# Minibinder design against a DUF86 domain-containing protein from Paenibacillaceae

Target sequence: MYYVNHEQIGDRLNMIPVLSEAAEKLTAEWRGGTPDLIAMLAQERTLHLSIELVTDVGSLLIDGFLMRDASSYEDIVDILHVEGVFPDNLYAPLQQLVRLRKPLVQEYAHAGREELHPLTDKLPALLAQFRESVKQFIFKELA

Starting binder: GDDDDEAANRAFHRLFNQLLEAIAAVEDEADLEDARDRAEKLLRLAPPGSANERKARRAVRIVNLNPEEFRREQGKVREQVRLAAQ

Computed backbone of the complex, before any changes:
């Protein structure tokens, strides 16, 4: 029998409504005018937390279901895709999301932050679909 | 029918748990060969596209790793067997 850390997975997935609300508000701020510095930093934090959420949940699934080890954040998304955790249409946007980690975390001193990132307005739909896909995967794998 | 499907699924889960225990217990090549045979049997039993097929494929991957990688994955399997026994 698999040993899956339902509590840690659930804790992370429960942040998705919060990140989705933030993404919606940020999208509205850019479309309604010139966002201030606080909005710009909030976008970066929202994107960064979304990356960590996806990769943390991914790592917990990899460990709990005895999938192969990941060599990178991008590889976590590859593994989840091959294992059927999420449908094909989420692969490209999830890869685009996790690739933002380097600019947001390692290169933050040189980040262009004045524009709405293309993924920010897509985050609510992307994260909701990820959450539902993960829940369905766990249900089917443990049935 | 539905009763046959449920019985087949229970039998699969029993065999899968026995396979994890066999993997945890591998000491020599004969043990590993036995674990490989068990994993291939599960793969043949699992309906295509099912969760049981994915379980079987993960086990087949583990038992076909090179020795260093197998020992690392065996450690993870041993921990899961230990936690399931609590």

All structures and binding outcomes here are computational predictions, and none has been measured.

## 1. R61F

R61F, in binder helix 3, causes a large predicted loss of binding. The parent's arginine hydrogen-bonds to the backbone of target L66 and lies against R68 in the same loop. Phenylalanine has no side-chain donor for that bond, and the mutant cannot be placed reliably on the target.

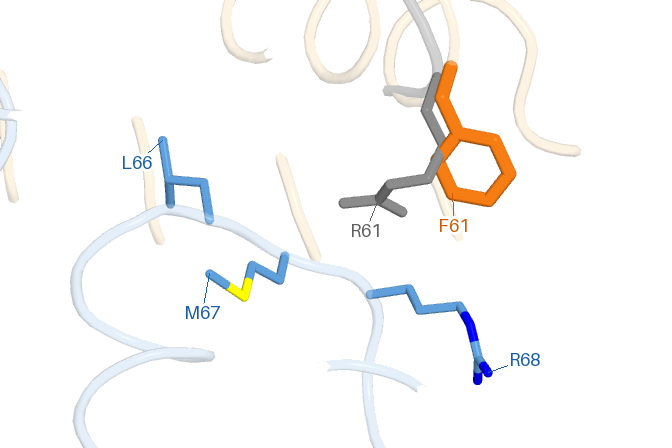
R61F overlaid on the parent's pose near target L66, M67 and R68, with the old side chain gray, the new one orange and target residues blue. The close-ups each come from a single predicted structure, whose polar contacts are dashed; some don't hold up in repeat predictions, and the text doesn't count them.

## 2. R61W

With R61W, computed binding also drops sharply, and no dependable complex emerges. Tryptophan has a donor, but on a bulky, rigid ring. Both aromatic results suggest that reaching the target's L66 backbone takes a long, flexible polar side chain.

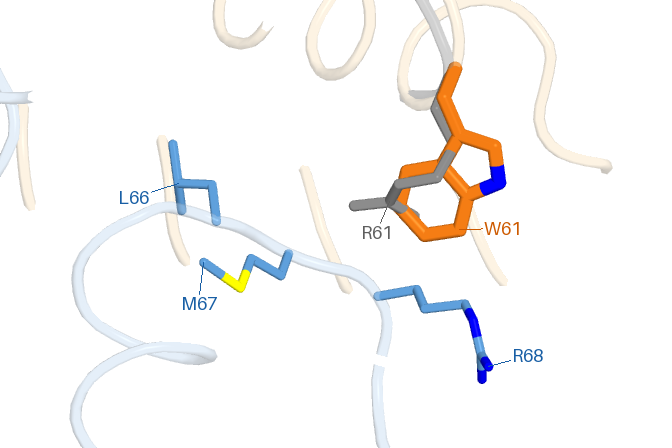
R61W overlaid on the parent's pose beside target L66, M67 and R68.

## 3. A51I

A51I, earlier in helix 3, underperforms badly in silico. The parent's alanine rests against target E141, whereas the mutant has no reliable binding mode. A branched hydrocarbon may fit poorly beside that glutamate.

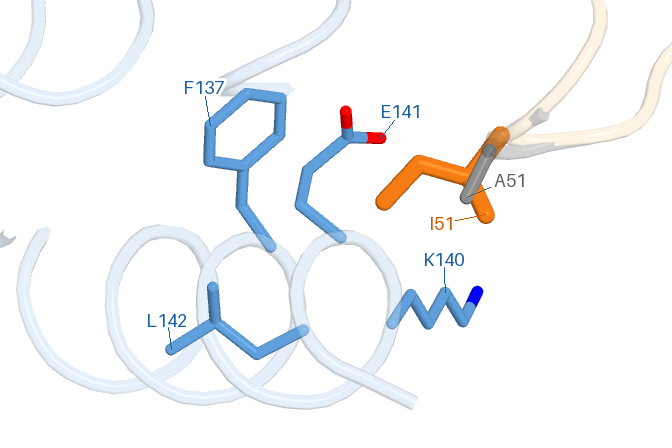
A51I overlaid on the parent's pose near target F137, K140, E141 and L142.

## 4. F16I, L20I, Q80F and L83M

Combining F16I and L20I in helix 1 with Q80F and L83M in helix 4 greatly reduces predicted binding. In the parent, F16 contacts target Y2, L20 grazes M1 and L66, and L83 contacts Y3. Binder Q80 hydrogen-bonds to the backbone of target Y3, D63 and G64. Much of the surface holding the target's N-terminus changes at once, so the uncertain pose cannot be blamed on one substitution.

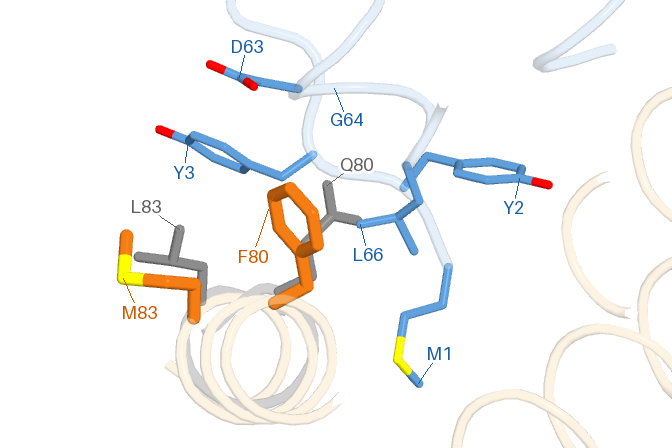
Q80F and L83M with target M1, Y2, Y3, D63, G64 and L66.

## 5. R54N

R54N, in helix 3, brings a large predicted loss. The parent's arginine forms a salt bridge with target E141, which the short, neutral asparagine cannot do. No convincing complex is found, suggesting that this charge pair helps anchor the binder.

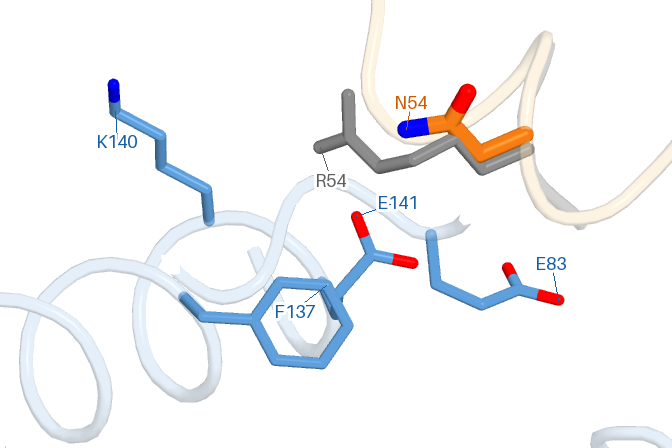
R54N overlaid on the parent's pose near target E83, F137, K140 and E141.

## 6. A51G, R58Y, R72Y and V77L

Computed binding falls steeply with A51G and R58Y in helix 3 plus R72Y and V77L in helix 4. Binder R58 normally forms salt bridges with target E83 and E141, hydrogen-bonds to Y2 and rests on F65. A51 meets target E141, while R72 and V77 only brush D69 and L66, respectively. Losing the charge at 58 is a plausible cause, but it is not isolated, and the mutant's pose is too uncertain to inspect.

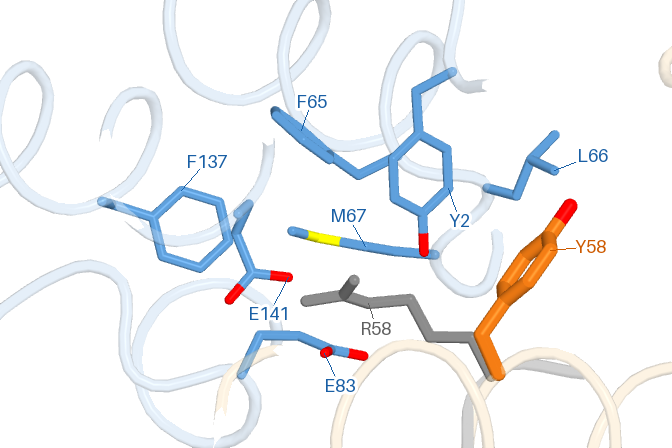
R58Y overlaid on the parent's pose, with target residues including Y2, F65, E83 and E141.

## 7. N17S, R54K, R58K and Q80K

The mutant carrying N17S, R54K, R58K and Q80K strongly underperforms in silico and has no reliable pose. Lysine keeps the charge facing target E83 and E141 but lacks arginine's broad hydrogen-bonding group. The amides of binder N17 (helix 1), which bonds to the target's M1 backbone, and of Q80 also disappear. Keeping the charges is not enough in this combination, though lysine itself may not be at fault.

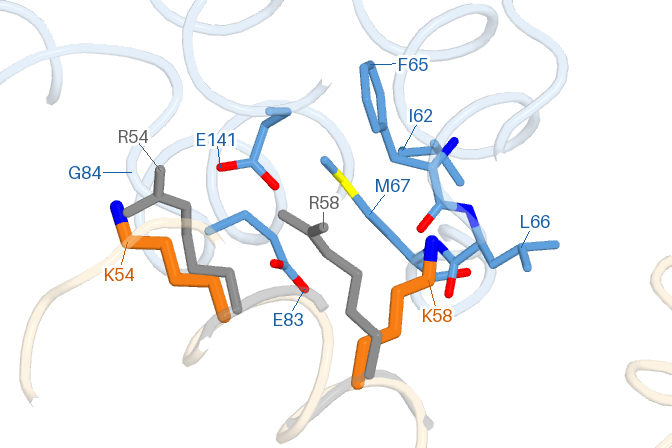
R58K and R54K overlaid on the parent's pose, with target residues including F65, E83 and E141.

## 8. Q80F

Q80F alone reduces predicted binding. The ring packs against target Y2, Y3, G64 and L66, but glutamine's bonds to the Y3, D63 and G64 backbone are gone. Binder L20 gains contact with target M1, and K76 pairs with D63, apparently without making up for them. The loss is milder than in mutant 4, so the other substitutions there probably contribute.

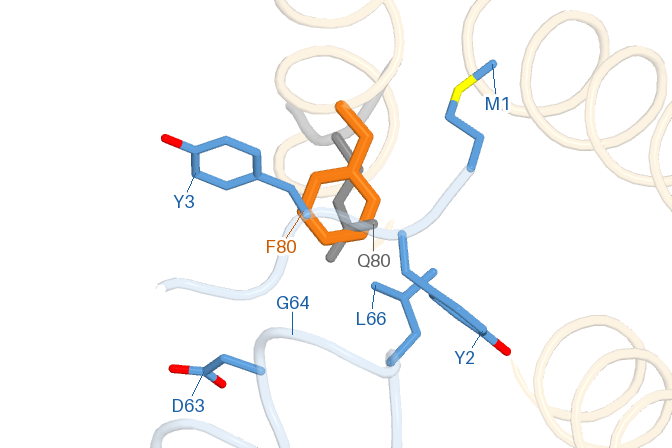
Q80F among target M1, Y2, Y3, D63, G64 and L66.

## 9. N64G

Predicted binding is improved by N64G, in binder helix 3. Neither asparagine nor glycine touches the target consistently, so the contacts do not explain the gain. This mutant becomes the parent.

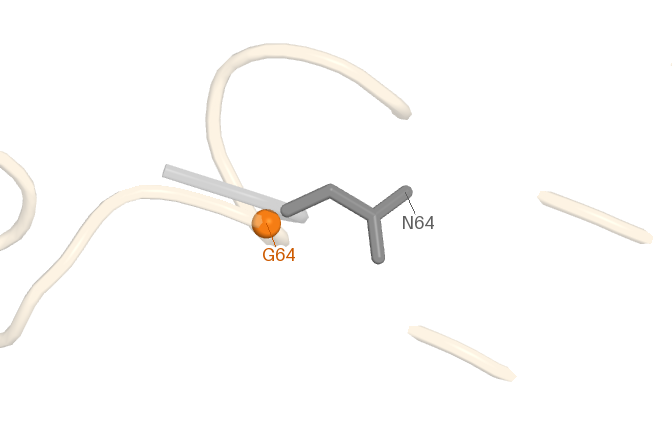
N64G, with no target residue close enough to be drawn.

## 10. N9H

Computed binding goes down with N9H, in helix 1. Asparagine only grazes the target's terminal A143, whereas histidine hydrogen-bonds to its backbone, and binder L20 gains contact with target M1. These added contacts leave the loss unexplained, and N9 stays.

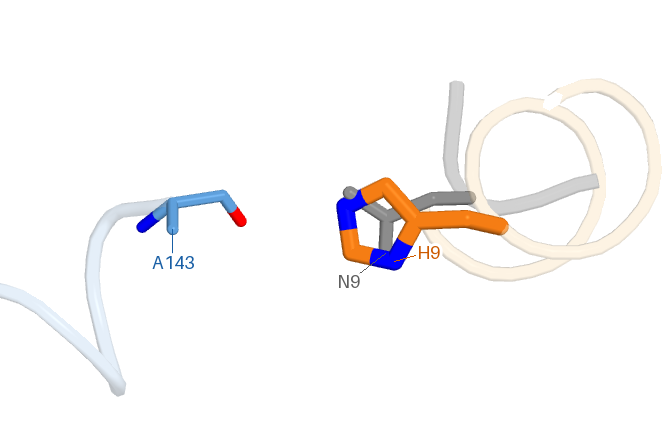
N9H beside target A143.

## 11. A84T

A84T, near the end of helix 4, gives a predicted gain. Alanine makes no lasting contact, but threonine packs against target Y3. The slightly larger side chain probably extends the surface around that tyrosine, and it is carried forward.

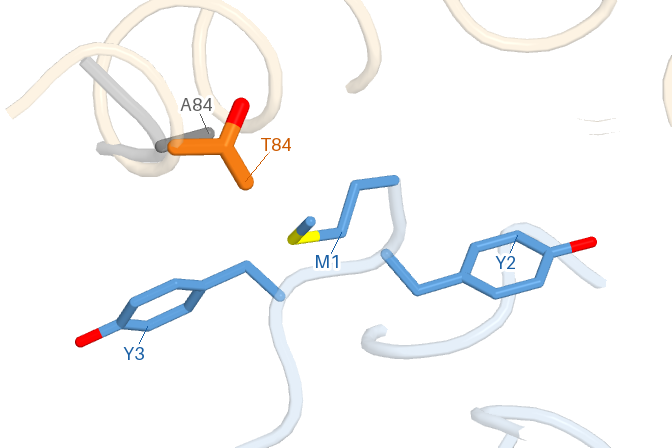
A84T beside target M1, Y2 and Y3.

## 12. N17D and E73A

N17D in helix 1, together with E73A in helix 4, outperforms the parent in silico. Aspartate keeps asparagine's packing and backbone hydrogen bond with target M1. Alanine removes a negative charge close to target D69, and binder K76 gains a salt bridge with D63. Relief of repulsion is a reasonable explanation, although neither substitution is tested alone. Both are kept.

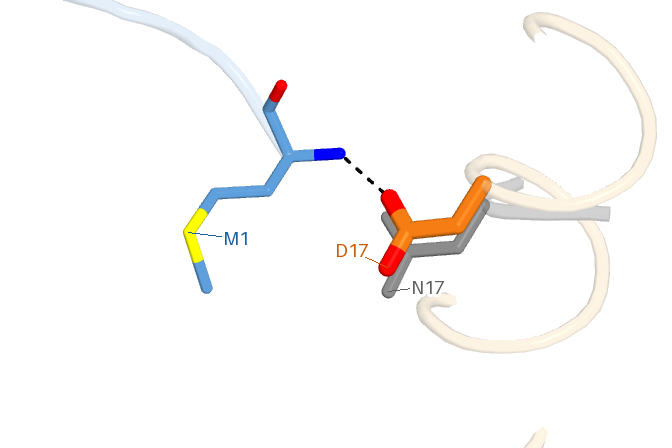
N17D beside target M1.

## 13. L20V

L20V, in helix 1, lowers predicted binding. In the current parent, leucine reaches target L66, while the shorter valine contacts M1 instead. Binder E21 also gains contact with M1, and R54 stops packing against target E141. Losing the hydrophobic contact with L66 may be the cost, and leucine is retained.

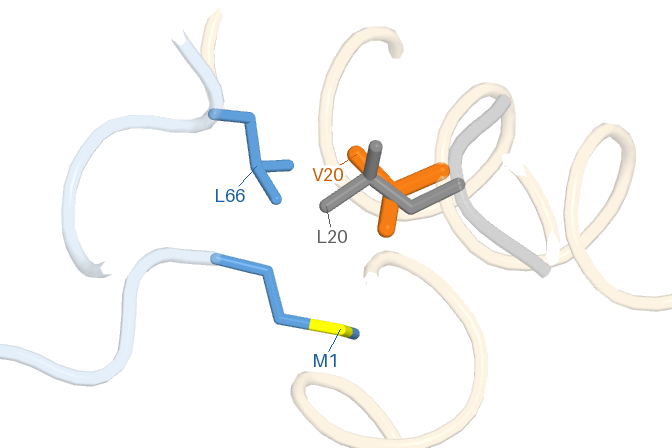
L20V with target M1 and L66.

## 14. A30G, D31E, S50G and K55T

Computed binding goes up with A30G and D31E in helix 2, S50G in a loop and K55T in helix 3. Only position 55 contacts the target steadily. Lysine packs against target Y2 and bonds to the E141 backbone, whereas threonine gives up that bond and both packs against and hydrogen-bonds to Y2.

Binder N9 now bonds to the target's A143 backbone, and R58 gains packing on E141 as R54 loses it. A better fit to Y2 may help, but the credit belongs to the group, which passes into the new parent.

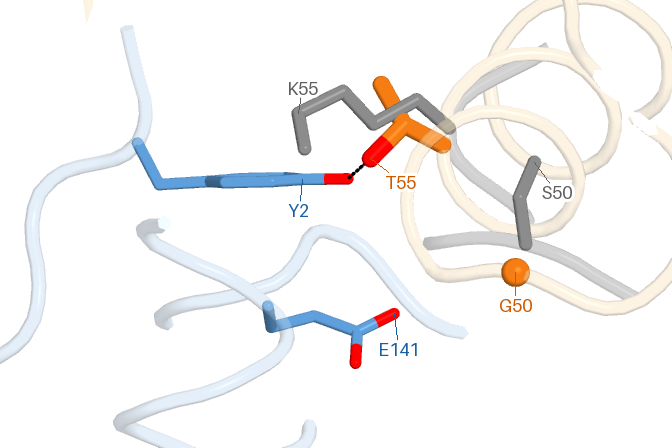
K55T and S50G with target Y2 and E141.

## 15. N9Y, A51F, R61I and I62L

A large predicted loss follows N9Y in helix 1 with A51F, R61I and I62L in helix 3. Tyrosine loses the bond to target A143. Isoleucine gives up R61's bonds to the target's L66 and M67 backbone and its contact with R68, while L62 loses a marginal contact with L66.

Binder F51 extends from target E141 to M1 and Y2, and H13 meets M1, but D17 loses its hold on M1. Binder R58 shifts its packing from target E141 to E83. The result fits the earlier losses at 51 and 61 without isolating either.

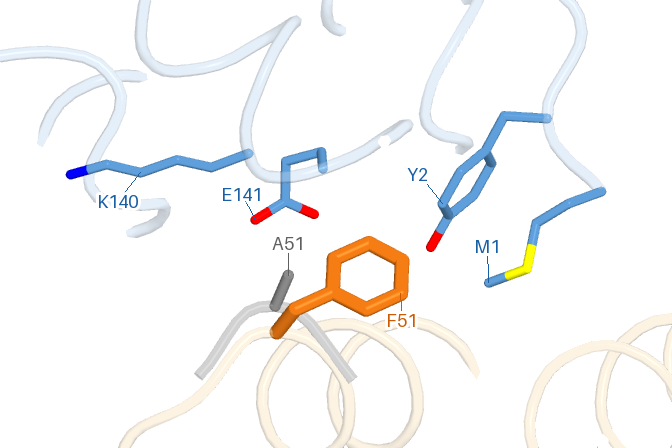
A51F with target M1, Y2, K140 and E141.

## 16. Q80N

Predicted binding is essentially unchanged by Q80N. The shorter amide keeps a backbone bond to target Y3, trades those to D63 and G64 for one to M1, and packs against Y2 instead of Y3 and L66. Binder R72 loses a salt bridge with target D69. Set beside Q80F, this suggests that backbone hydrogen bonding matters more than the exact partners. The parent keeps Q80.

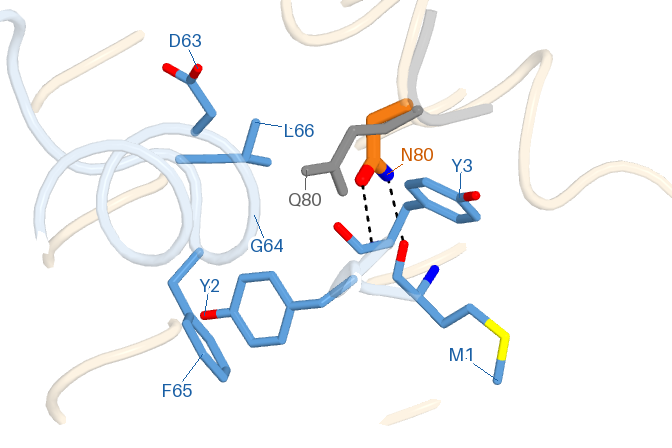
Q80N with target M1, Y2, Y3, D63, G64, F65 and L66.

## 17. L83V

L83V, in binder helix 4, performs about as well as the parent in silico. Both side chains pack against target Y3, so a smaller hydrophobic residue appears sufficient. The substitution is not carried forward.

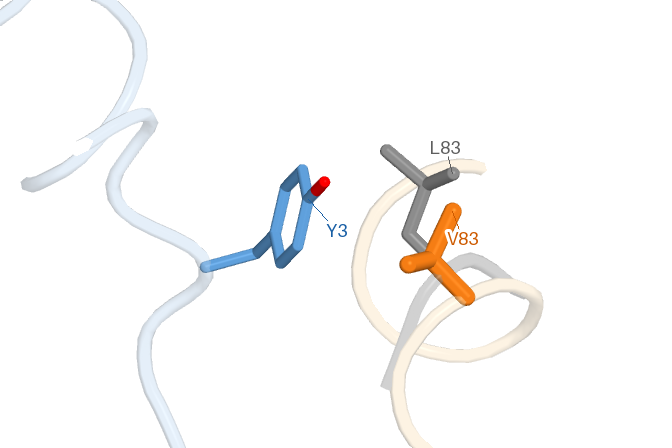
L83V beside target Y3.

## What the predictions favor

The best design is mutant 14, which carries N17D, A30G, D31E, S50G, K55T, N64G, E73A and A84T. Its predicted binding is far better than that of the starting binder, and its interface is modelled with confidence.

Final binder: GDDDDEAANRAFHRLFDQLLEAIAAVEDEGELEDARDRAEKLLRLAPPGGANERTARRAVRIVGLNPEEFRRAQGKVREQVRLTAQ

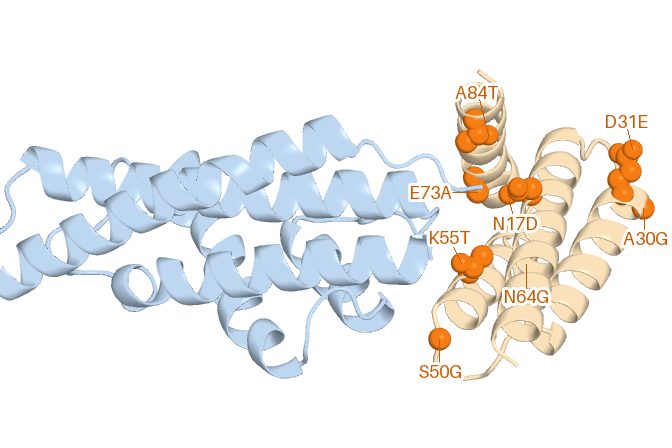
The final complex, with the target pale blue, the binder pale orange and side chains that differ from the start as orange spheres.

The predictions favor positive charge facing the target's acidic residues. Binder R54 and R58 engage target E141, with R58 also reaching E83, while R72 and K76 engage D69, with K76 also reaching D63. A neutral residue at binder position 73 appears to suit that patch, though the evidence comes from a paired substitution.

The target's exposed backbone calls for polar partners: arginine at binder position 61 for L66 and M67, an amide at 80 for Y3, and aspartate or asparagine at 17 for M1. Around these bonds, binder F16 and T55 hold target Y2, T84 and leucine or valine at 83 cover Y3, and L20 and V77 meet L66.

The substitutions to avoid are aromatics at 61, phenylalanine at 80, asparagine at 54, valine at 20, isoleucine at 51 and histidine at 9. Binder R58 is best preserved too, although it is only ever replaced alongside other residues. In these models, extra hydrophobic bulk does not make up for lost hydrogen bonds to the target's backbone.